# Substitutions at the interface of an antibody Fv with a streptococcal HIRAN domain

The surface covered by the binder lay on a HIRAN domain-containing protein from Streptococcus. It consisted mainly of a loop bearing two tyrosines, an aspartate and two lysines, and an arginine-rich segment that ran into a short helix. The binder was an antibody Fv that met this largely basic surface with many acidic and aromatic side chains.

Target sequence: MKEIYKTFTSVAGTEHRKKNAEKVYDLVSSNTTDMHTDKVRFELEPENKYDKYAIEIYIYDIFVGYVPRRGLRKLRSMLHSEKYICKLTADIDFFEDEPNFIVHFTFYEKQ

Starting Fv: VH: EVQLVESGGGLVQPGRSLRLSCTASGFDFEIFEMSWVRQAPGKGLEWVAEIDNEAYEYHTEYAESVKGRFTISRDDSKSIVYLQMNSLRTEDTALYYCTRMGQGETKKGLTEAEFMDVWGKGTTVTVSS VL: DIQMTQSPSSVSASVGDRVTITCRASQSIDDFLNWYQQKPGKAPKLLIYAADNLESGVPSRFSGSGSGTDFTLTISSLQPEDFASYFCQQLLDETFTFGGGTKVEME

The two are predicted to dock like this:
Amino acid sequence: MKEIYKTFTSVAGTEHRKKNAEKVYDLVSSNTTDMHTDKVRFELEPENKYDKYAIEIYIYDIFVGYVPRRGLRKLRSMLHSEKYICKLTADIDFFEDEPNFIVHFTFYEKQ
Amino acid sequence: EVQLVESGGGLVQPGRSLRLSCTASGFDFEIFEMSWVRQAPGKGLEWVAEIDNEAYEYHTEYAESVKGRFTISRDDSKSIVYLQMNSLRTEDTALYYCTRMGQGETKKGLTEAEFMDVWGKGTTVTVSS
Amino acid sequence: DIQMTQSPSSVSASVGDRVTITCRASQSIDDFLNWYQQKPGKAPKLLIYAADNLESGVPSRFSGSGSGTDFTLTISSLQPEDFASYFCQQLLDETFTFGGGTKVEME
């Protein structure tokens, strides 16, 4: 498959799920040497009254937060489109001494 | 009926401050992004600022021309959005519109589309010696 | 910043004419482009969003096309109420830049 677009973002709202963020940190650190994982998926949240285009992020099937709204309209639109297949990976680093999840998105056209 | 009503415009001297208010009615104000757009006399439209909802922590963005001088804020309990305008300049003279940011579906299904679907009538700010 | 260039700045037309207005972005904005109509002394009104999606209640004589950098608004048969100014707006990035506007006026 031909890669047509890639980007990345930090996951928004992890501070509202600190317990989940800690679990994911422990799982990634226990299963990797480089704090990188491909156990990443998204789910659309069309019932969200604040944002019908809200996109949930899960790492090791644990909910860690959302794709941010701002500056990412193309990413959010492509994730809602049936035209594409998206591969997700995540790196964990720290921001202000808290776990920070950086998700990488790689898009391919469906055949 | 969905309405936005701006107030607080007036004539002020350069360097002074002014606070605009926009009162919303007829919709669930707290779930929407809100923006300010201005139009100088005989000129086009210029986006000024926006503020997101509580789910996005009231995140704000500003046009470069007003950054550091203007502050957008909101009070969801009163359904009001504000624009605090400090260090006013003559080039800030305009009709200021309050706008609601809507989300829509495209012909291709549920994809993100955003637009200013509700506008107020505006309030006039004149900055002159 | 993404710059939006509209042309023409004005057009003189008669009822029944086909009117085409163009908008060009300084970089690709995919289809993150809206069109607004503004009548004299009134607030702008949304016509078209995401390049080619007609807002509810807007007459079908209005249509939009384009993607990337070049976009058009077409009025297939101009009506008396269509004499107004028209503005495009990009929404790809965090600044929501408008085009300079096009005034459609009676010939």

All structures, and all judgments of whether binding rose, fell or held, were computed rather than measured. In each round, a variant was made from the best design so far, called the reference, and compared with it. Binder residues carry the prefix H: (heavy chain) or L: (light chain), and unprefixed residues, such as the histidine H80, belong to the target. Numbering is sequential along each chain and follows no antibody scheme.

## CDR-L3 and the target helix

Round 1 introduced L:F96H in CDR-L3, where the phenylalanine had rested against R73. Predicted binding was essentially unchanged, and the starting design remained the reference. The histidine only grazed R73, and H:E50 lost its packing against R70, but the backbone of L:L91 gained a hydrogen bond to R73. These changes may have offset one another.

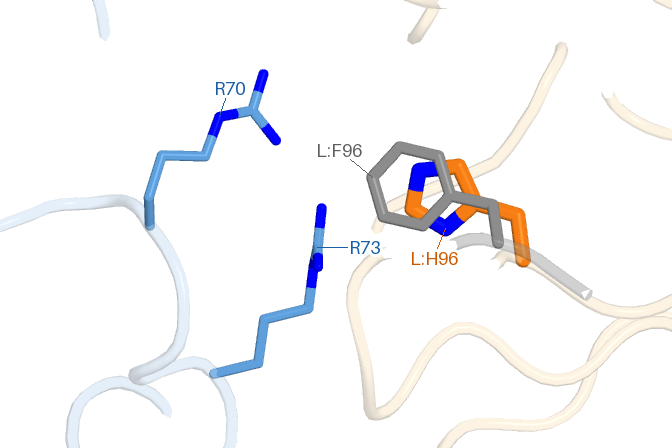
L:F96H beside R70 and R73, with the old side chain in gray, the new one in orange and target residues in blue. The close-ups each come from a single predicted structure, whose polar contacts are dashed; only those that persist from model to model count as bonds in the text.

## CDR-H3 between the tyrosine loop and the helix

In round 2, H:E112L replaced a glutamate that lay against Y53, R76 and S77 and formed a salt bridge with R76. The substitution was predicted to strengthen binding, and the variant became the reference. Leucine touched the same three residues without the salt bridge. The site probably rewarded nonpolar packing more than charge pairing, since a partly buried carboxylate must give up water at a cost that an ion pair does not always repay.

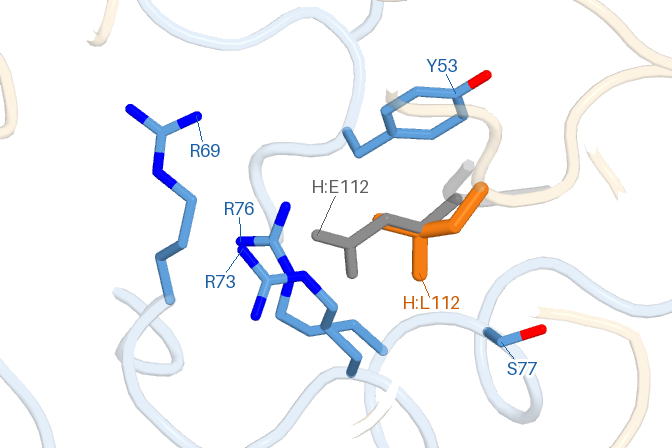
H:E112L with Y53, R76 and S77 of the target.

Round 3 combined H:F32Y, at a CDR-H1 position with no persistent target contact, and H:L112F, at the leucine touching Y53, R76 and S77. Predicted binding strengthened, and both substitutions were carried forward. H:Y32 still made no lasting contact, while H:F112 lay against Y53, R76 and H80. H:E30 gained a salt bridge with K49, and H:T111 a hydrogen bond to the S77 backbone. In exchange, H:Q103 lost its contacts with K52, and H:G104 its backbone hydrogen bond to Y53. The larger ring reaching H80 was a plausible cause of the gain, but neither substitution was tested alone.

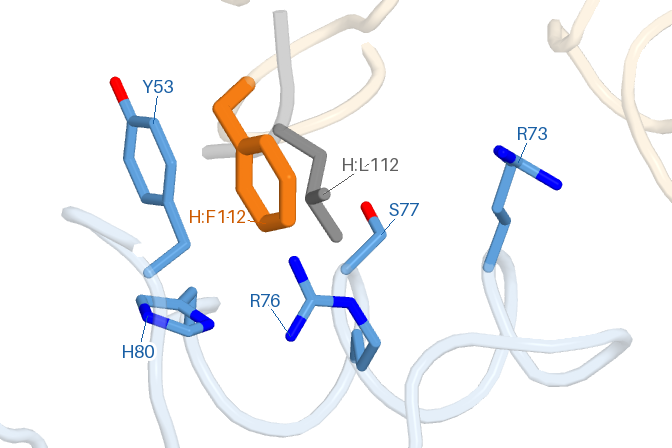
H:L112F among Y53, R76, S77 and H80.

Round 4 tested H:E105Q, which removed the charge from a glutamate paired with K52. This variant was predicted to bind more weakly and was set aside. The glutamine formed no salt bridge and merely brushed Y53. Packing was also lost between H:T111 and both H80 and S81, and between L:D30 and K74. Because the two side chains are similar in size, the missing charge was the likeliest explanation.

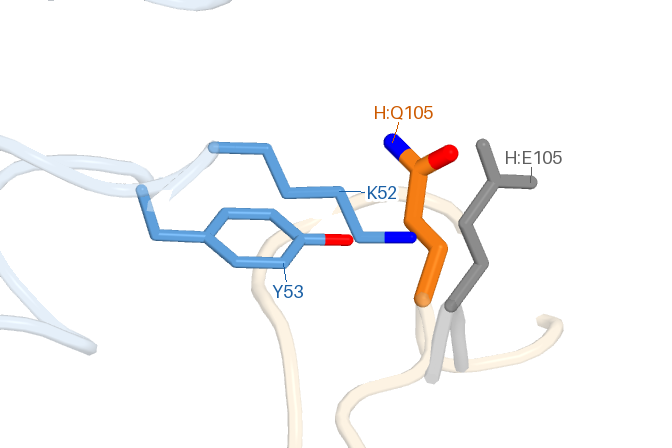
H:E105Q near K52 and Y53.

In round 5, H:T111D and H:F112D were made together. The threonine had hydrogen-bonded to the S77 backbone and touched H80 and S81, and the phenylalanine had contacted Y53, R76 and H80. The pair was predicted to weaken binding greatly, so the reference stood. The variant could not be placed reliably on the target, leaving no contacts to interpret. Two short, adjacent carboxylates were probably ill suited to a patch that favored packing, although their separate effects were unknown.

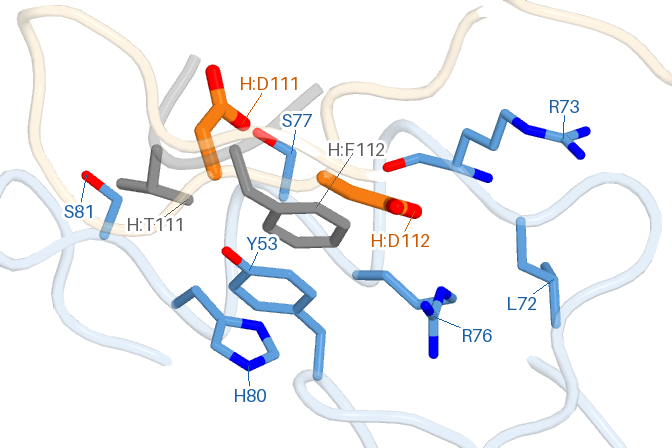
H:T111D and H:F112D, superimposed on the reference pose, with Y53, R76, S77, H80 and S81.

Round 6 examined H:Q103Y, at a glutamine that hydrogen-bonded to D51 and leaned on Y53. Weaker binding was predicted, and the glutamine was retained. The tyrosine still touched Y53 but hydrogen-bonded to R69 instead of D51, and H:T111 lost contact with S81. The bulky ring may have fitted this space poorly and disturbed the rest of the loop.

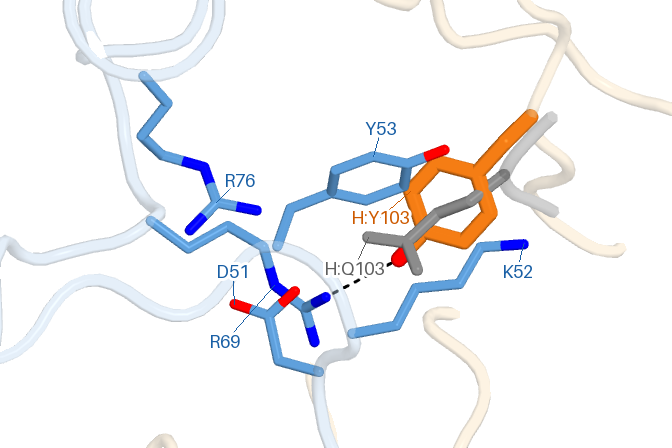
H:Q103Y with D51, Y53 and R69.

## CDR-H1, CDR-H2 and CDR-L1

Round 7 shortened a CDR-H1 side chain with H:I31A, where the isoleucine had contacted K49 and Y50. The substitution was predicted to leave binding about the same, and the reference was kept. Alanine scarcely reached either residue, and H:T111 lost its contacts with S77, H80 and S81. The contacts did not explain why these losses cost so little.

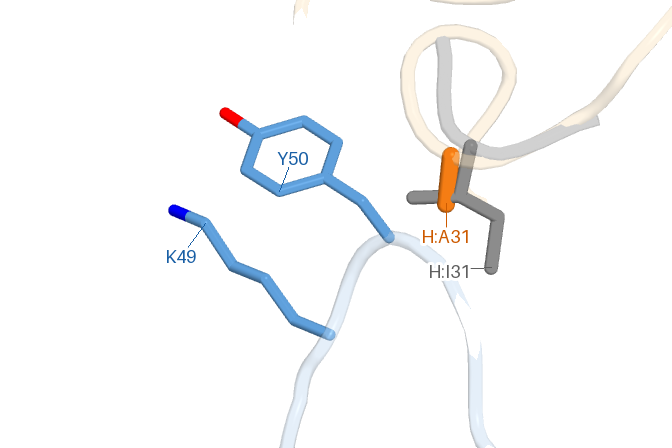
H:I31A next to K49 and Y50.

In round 8, H:Y56R replaced a CDR-H2 tyrosine that hydrogen-bonded to D51 and lay against D51, P68 and R69. Predicted binding weakened sharply, and the variant was dropped. The arginine formed a salt bridge with D51 and still touched R69, but brought its positive charge close to R69 and R76. H:E33 lost its packing on R69 and its salt bridge with R73, while H:E114 gained a salt bridge with R69 and L:D93 a backbone hydrogen bond to R73. Repulsion and the loss of the ring's packing probably outweighed the new pairings.

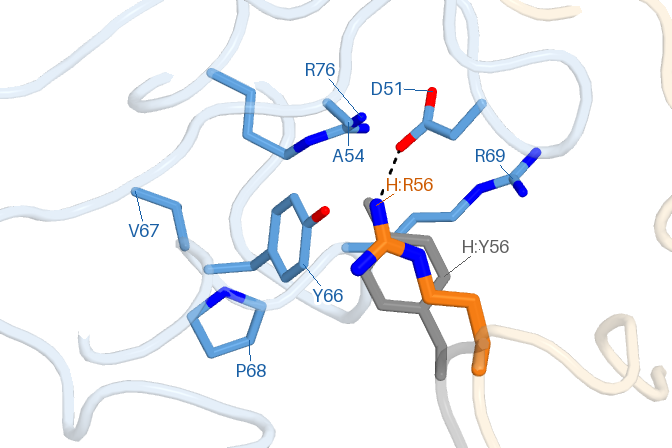
H:Y56R among D51, P68, R69 and R76.

Round 9 placed L:F32M in CDR-L1, where the phenylalanine had lain across R73 and K74. The substitution was predicted to weaken binding and was not adopted. Methionine touched the same two residues, so the contacts alone gave no explanation. A flat aromatic face may have suited these cationic side chains better than a flexible thioether did.

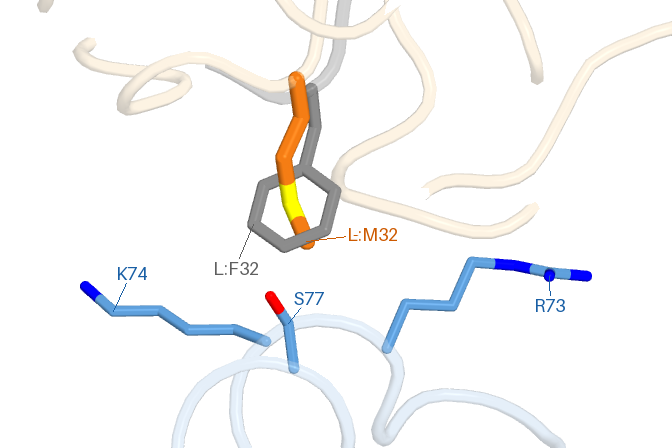
L:F32M against R73 and K74.

Round 10 paired H:Y56S with H:E57T. The tyrosine had engaged D51, P68 and R69, and the glutamate had sat near the like-charged E15. Much weaker binding was predicted, and neither substitution was kept. Neither new residue held a steady contact, and the Fv shifted on the target, with H:E33 losing its hold on R69 and H:E61 its packing on R70. Any relief of repulsion from E15 was evidently insufficient. Loss of the tyrosine was a likely cause, consistent with round 8, but H:E57T could also have contributed.

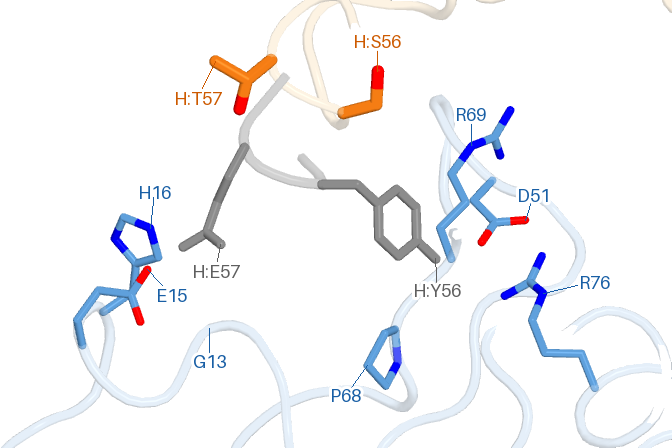
H:Y56S and H:E57T with E15, D51, P68 and R69.

## Heavy-chain contacts around Y50, Y53 and R73

In round 11, H:A55F enlarged a CDR-H2 alanine that touched Y50. This was predicted to strengthen binding, and the variant became the reference. The phenylalanine kept the Y50 contact and extended to Y66 on a target strand. It probably covered aromatic surface that a methyl group could not reach.

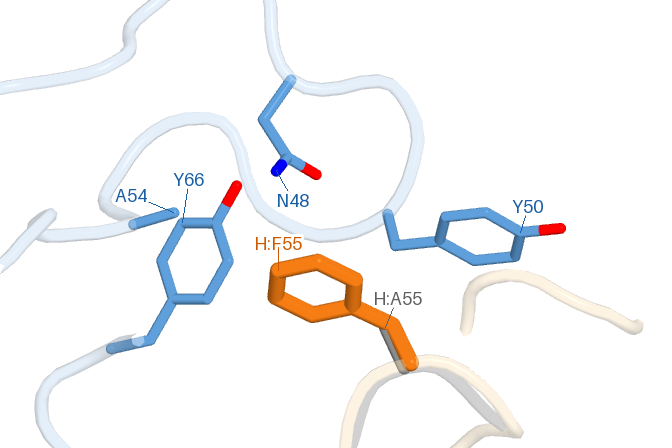
H:A55F beside Y50 and Y66.

Round 12 tested H:Q103V, again replacing the glutamine that bonded to D51 and touched Y53. Predicted binding held about level, and the reference did not change. Valine preserved the Y53 contact without the hydrogen bond. That bond therefore appeared dispensable, which supported size or shape as the difficulty with tyrosine in round 6.

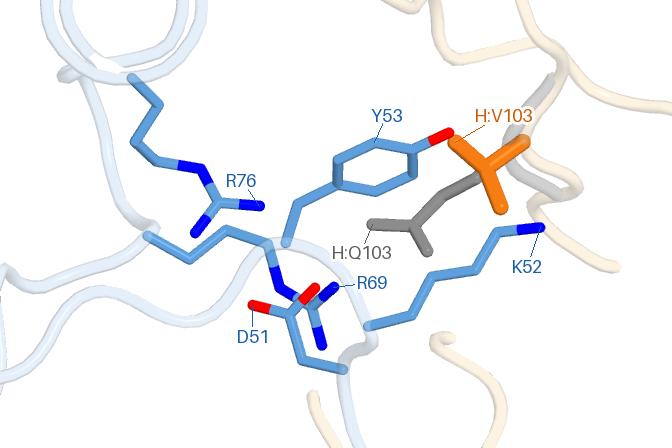
H:Q103V near D51 and Y53.

Round 13 removed, through H:F55G, the side chain that spanned Y50 and Y66. The substitution was predicted to weaken binding severely, and the phenylalanine stayed. Glycine made only marginal contact with Y50. H:I31 lost Y50, and H:E33 lost its packing and salt bridge with R69, although H:E54 gained contacts with Y50 and L:E94 a hydrogen bond to the G71 backbone. Lost aromatic packing, perhaps compounded by a more flexible loop, was the likely cause.

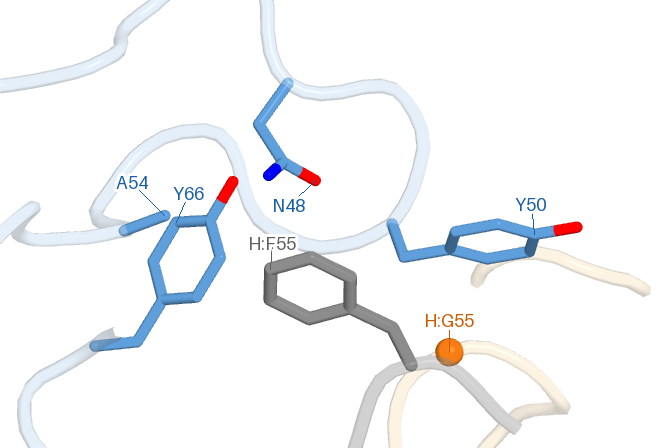
H:F55G with Y50 and Y66.

In round 14, H:E114Q neutralized a CDR-H3 glutamate that lay against R73 and formed a salt bridge with it. The prediction was for weaker binding, and the reference was retained. Glutamine made a hydrogen bond to R73, as did the backbone of L:D93, but H:E33 also lost its salt bridge with that arginine. Neutral hydrogen bonds apparently could not replace two ion pairs.

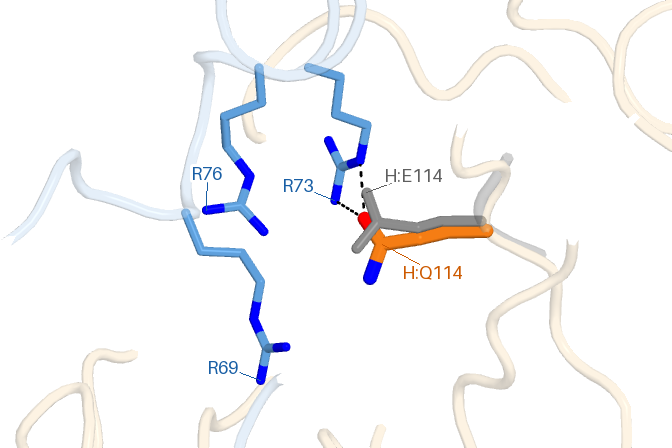
H:E114Q among R69, R73 and R76.

## The interface as a whole

The best design was the variant from round 11. It differed from the start by H:F32Y, H:A55F and H:E112F, was predicted to bind far more strongly, and had a confidently modelled interface.

Final Fv: VH: EVQLVESGGGLVQPGRSLRLSCTASGFDFEIYEMSWVRQAPGKGLEWVAEIDNEFYEYHTEYAESVKGRFTISRDDSKSIVYLQMNSLRTEDTALYYCTRMGQGETKKGLTFAEFMDVWGKGTTVTVSS VL: DIQMTQSPSSVSASVGDRVTITCRASQSIDDFLNWYQQKPGKAPKLLIYAADNLESGVPSRFSGSGSGTDFTLTISSLQPEDFASYFCQQLLDETFTFGGGTKVEME

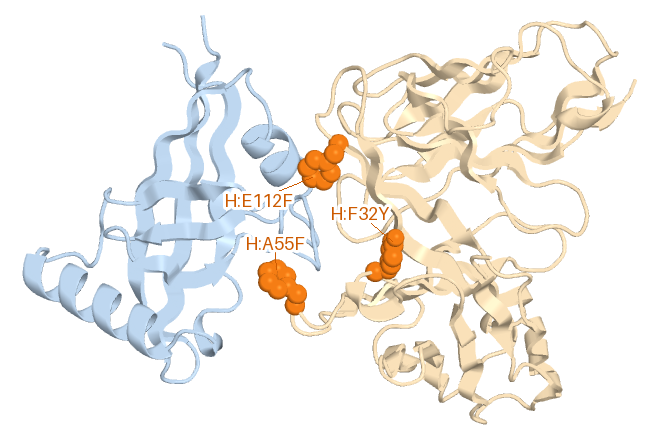
The whole final complex, with the target in pale blue, the binder in pale orange and the side chains that differ from the start as orange spheres.

Against this target, the predictions favored aromatic side chains at four positions: H:F55 on Y50 and Y66; H:Y56 on D51, P68 and R69; H:F112 on Y53, R76 and H80; and L:F32 on R73 and K74. At H:112, even leucine outperformed a salt-bridging glutamate, and the further gain with phenylalanine was seen only alongside H:F32Y.

Acidic residues were favored at particular sites, with H:E105 at K52 and H:E114 at R73 each preferred to glutamine. H:E30, H:E33, H:E50, H:D52 and L:D30 also formed salt bridges but were not varied. Histidine at L:96, alanine at H:31 and valine at H:103 were each tolerated without benefit.

The predictions disfavored a positive charge at H:56, removal of the CDR-H2 aromatic rings, tyrosine at H:103, methionine at L:32, and paired aspartates at H:111 and H:112. Overall, they favored a binder that covered the target's tyrosines with nonpolar rings and kept its carboxylates on specific lysines and arginines.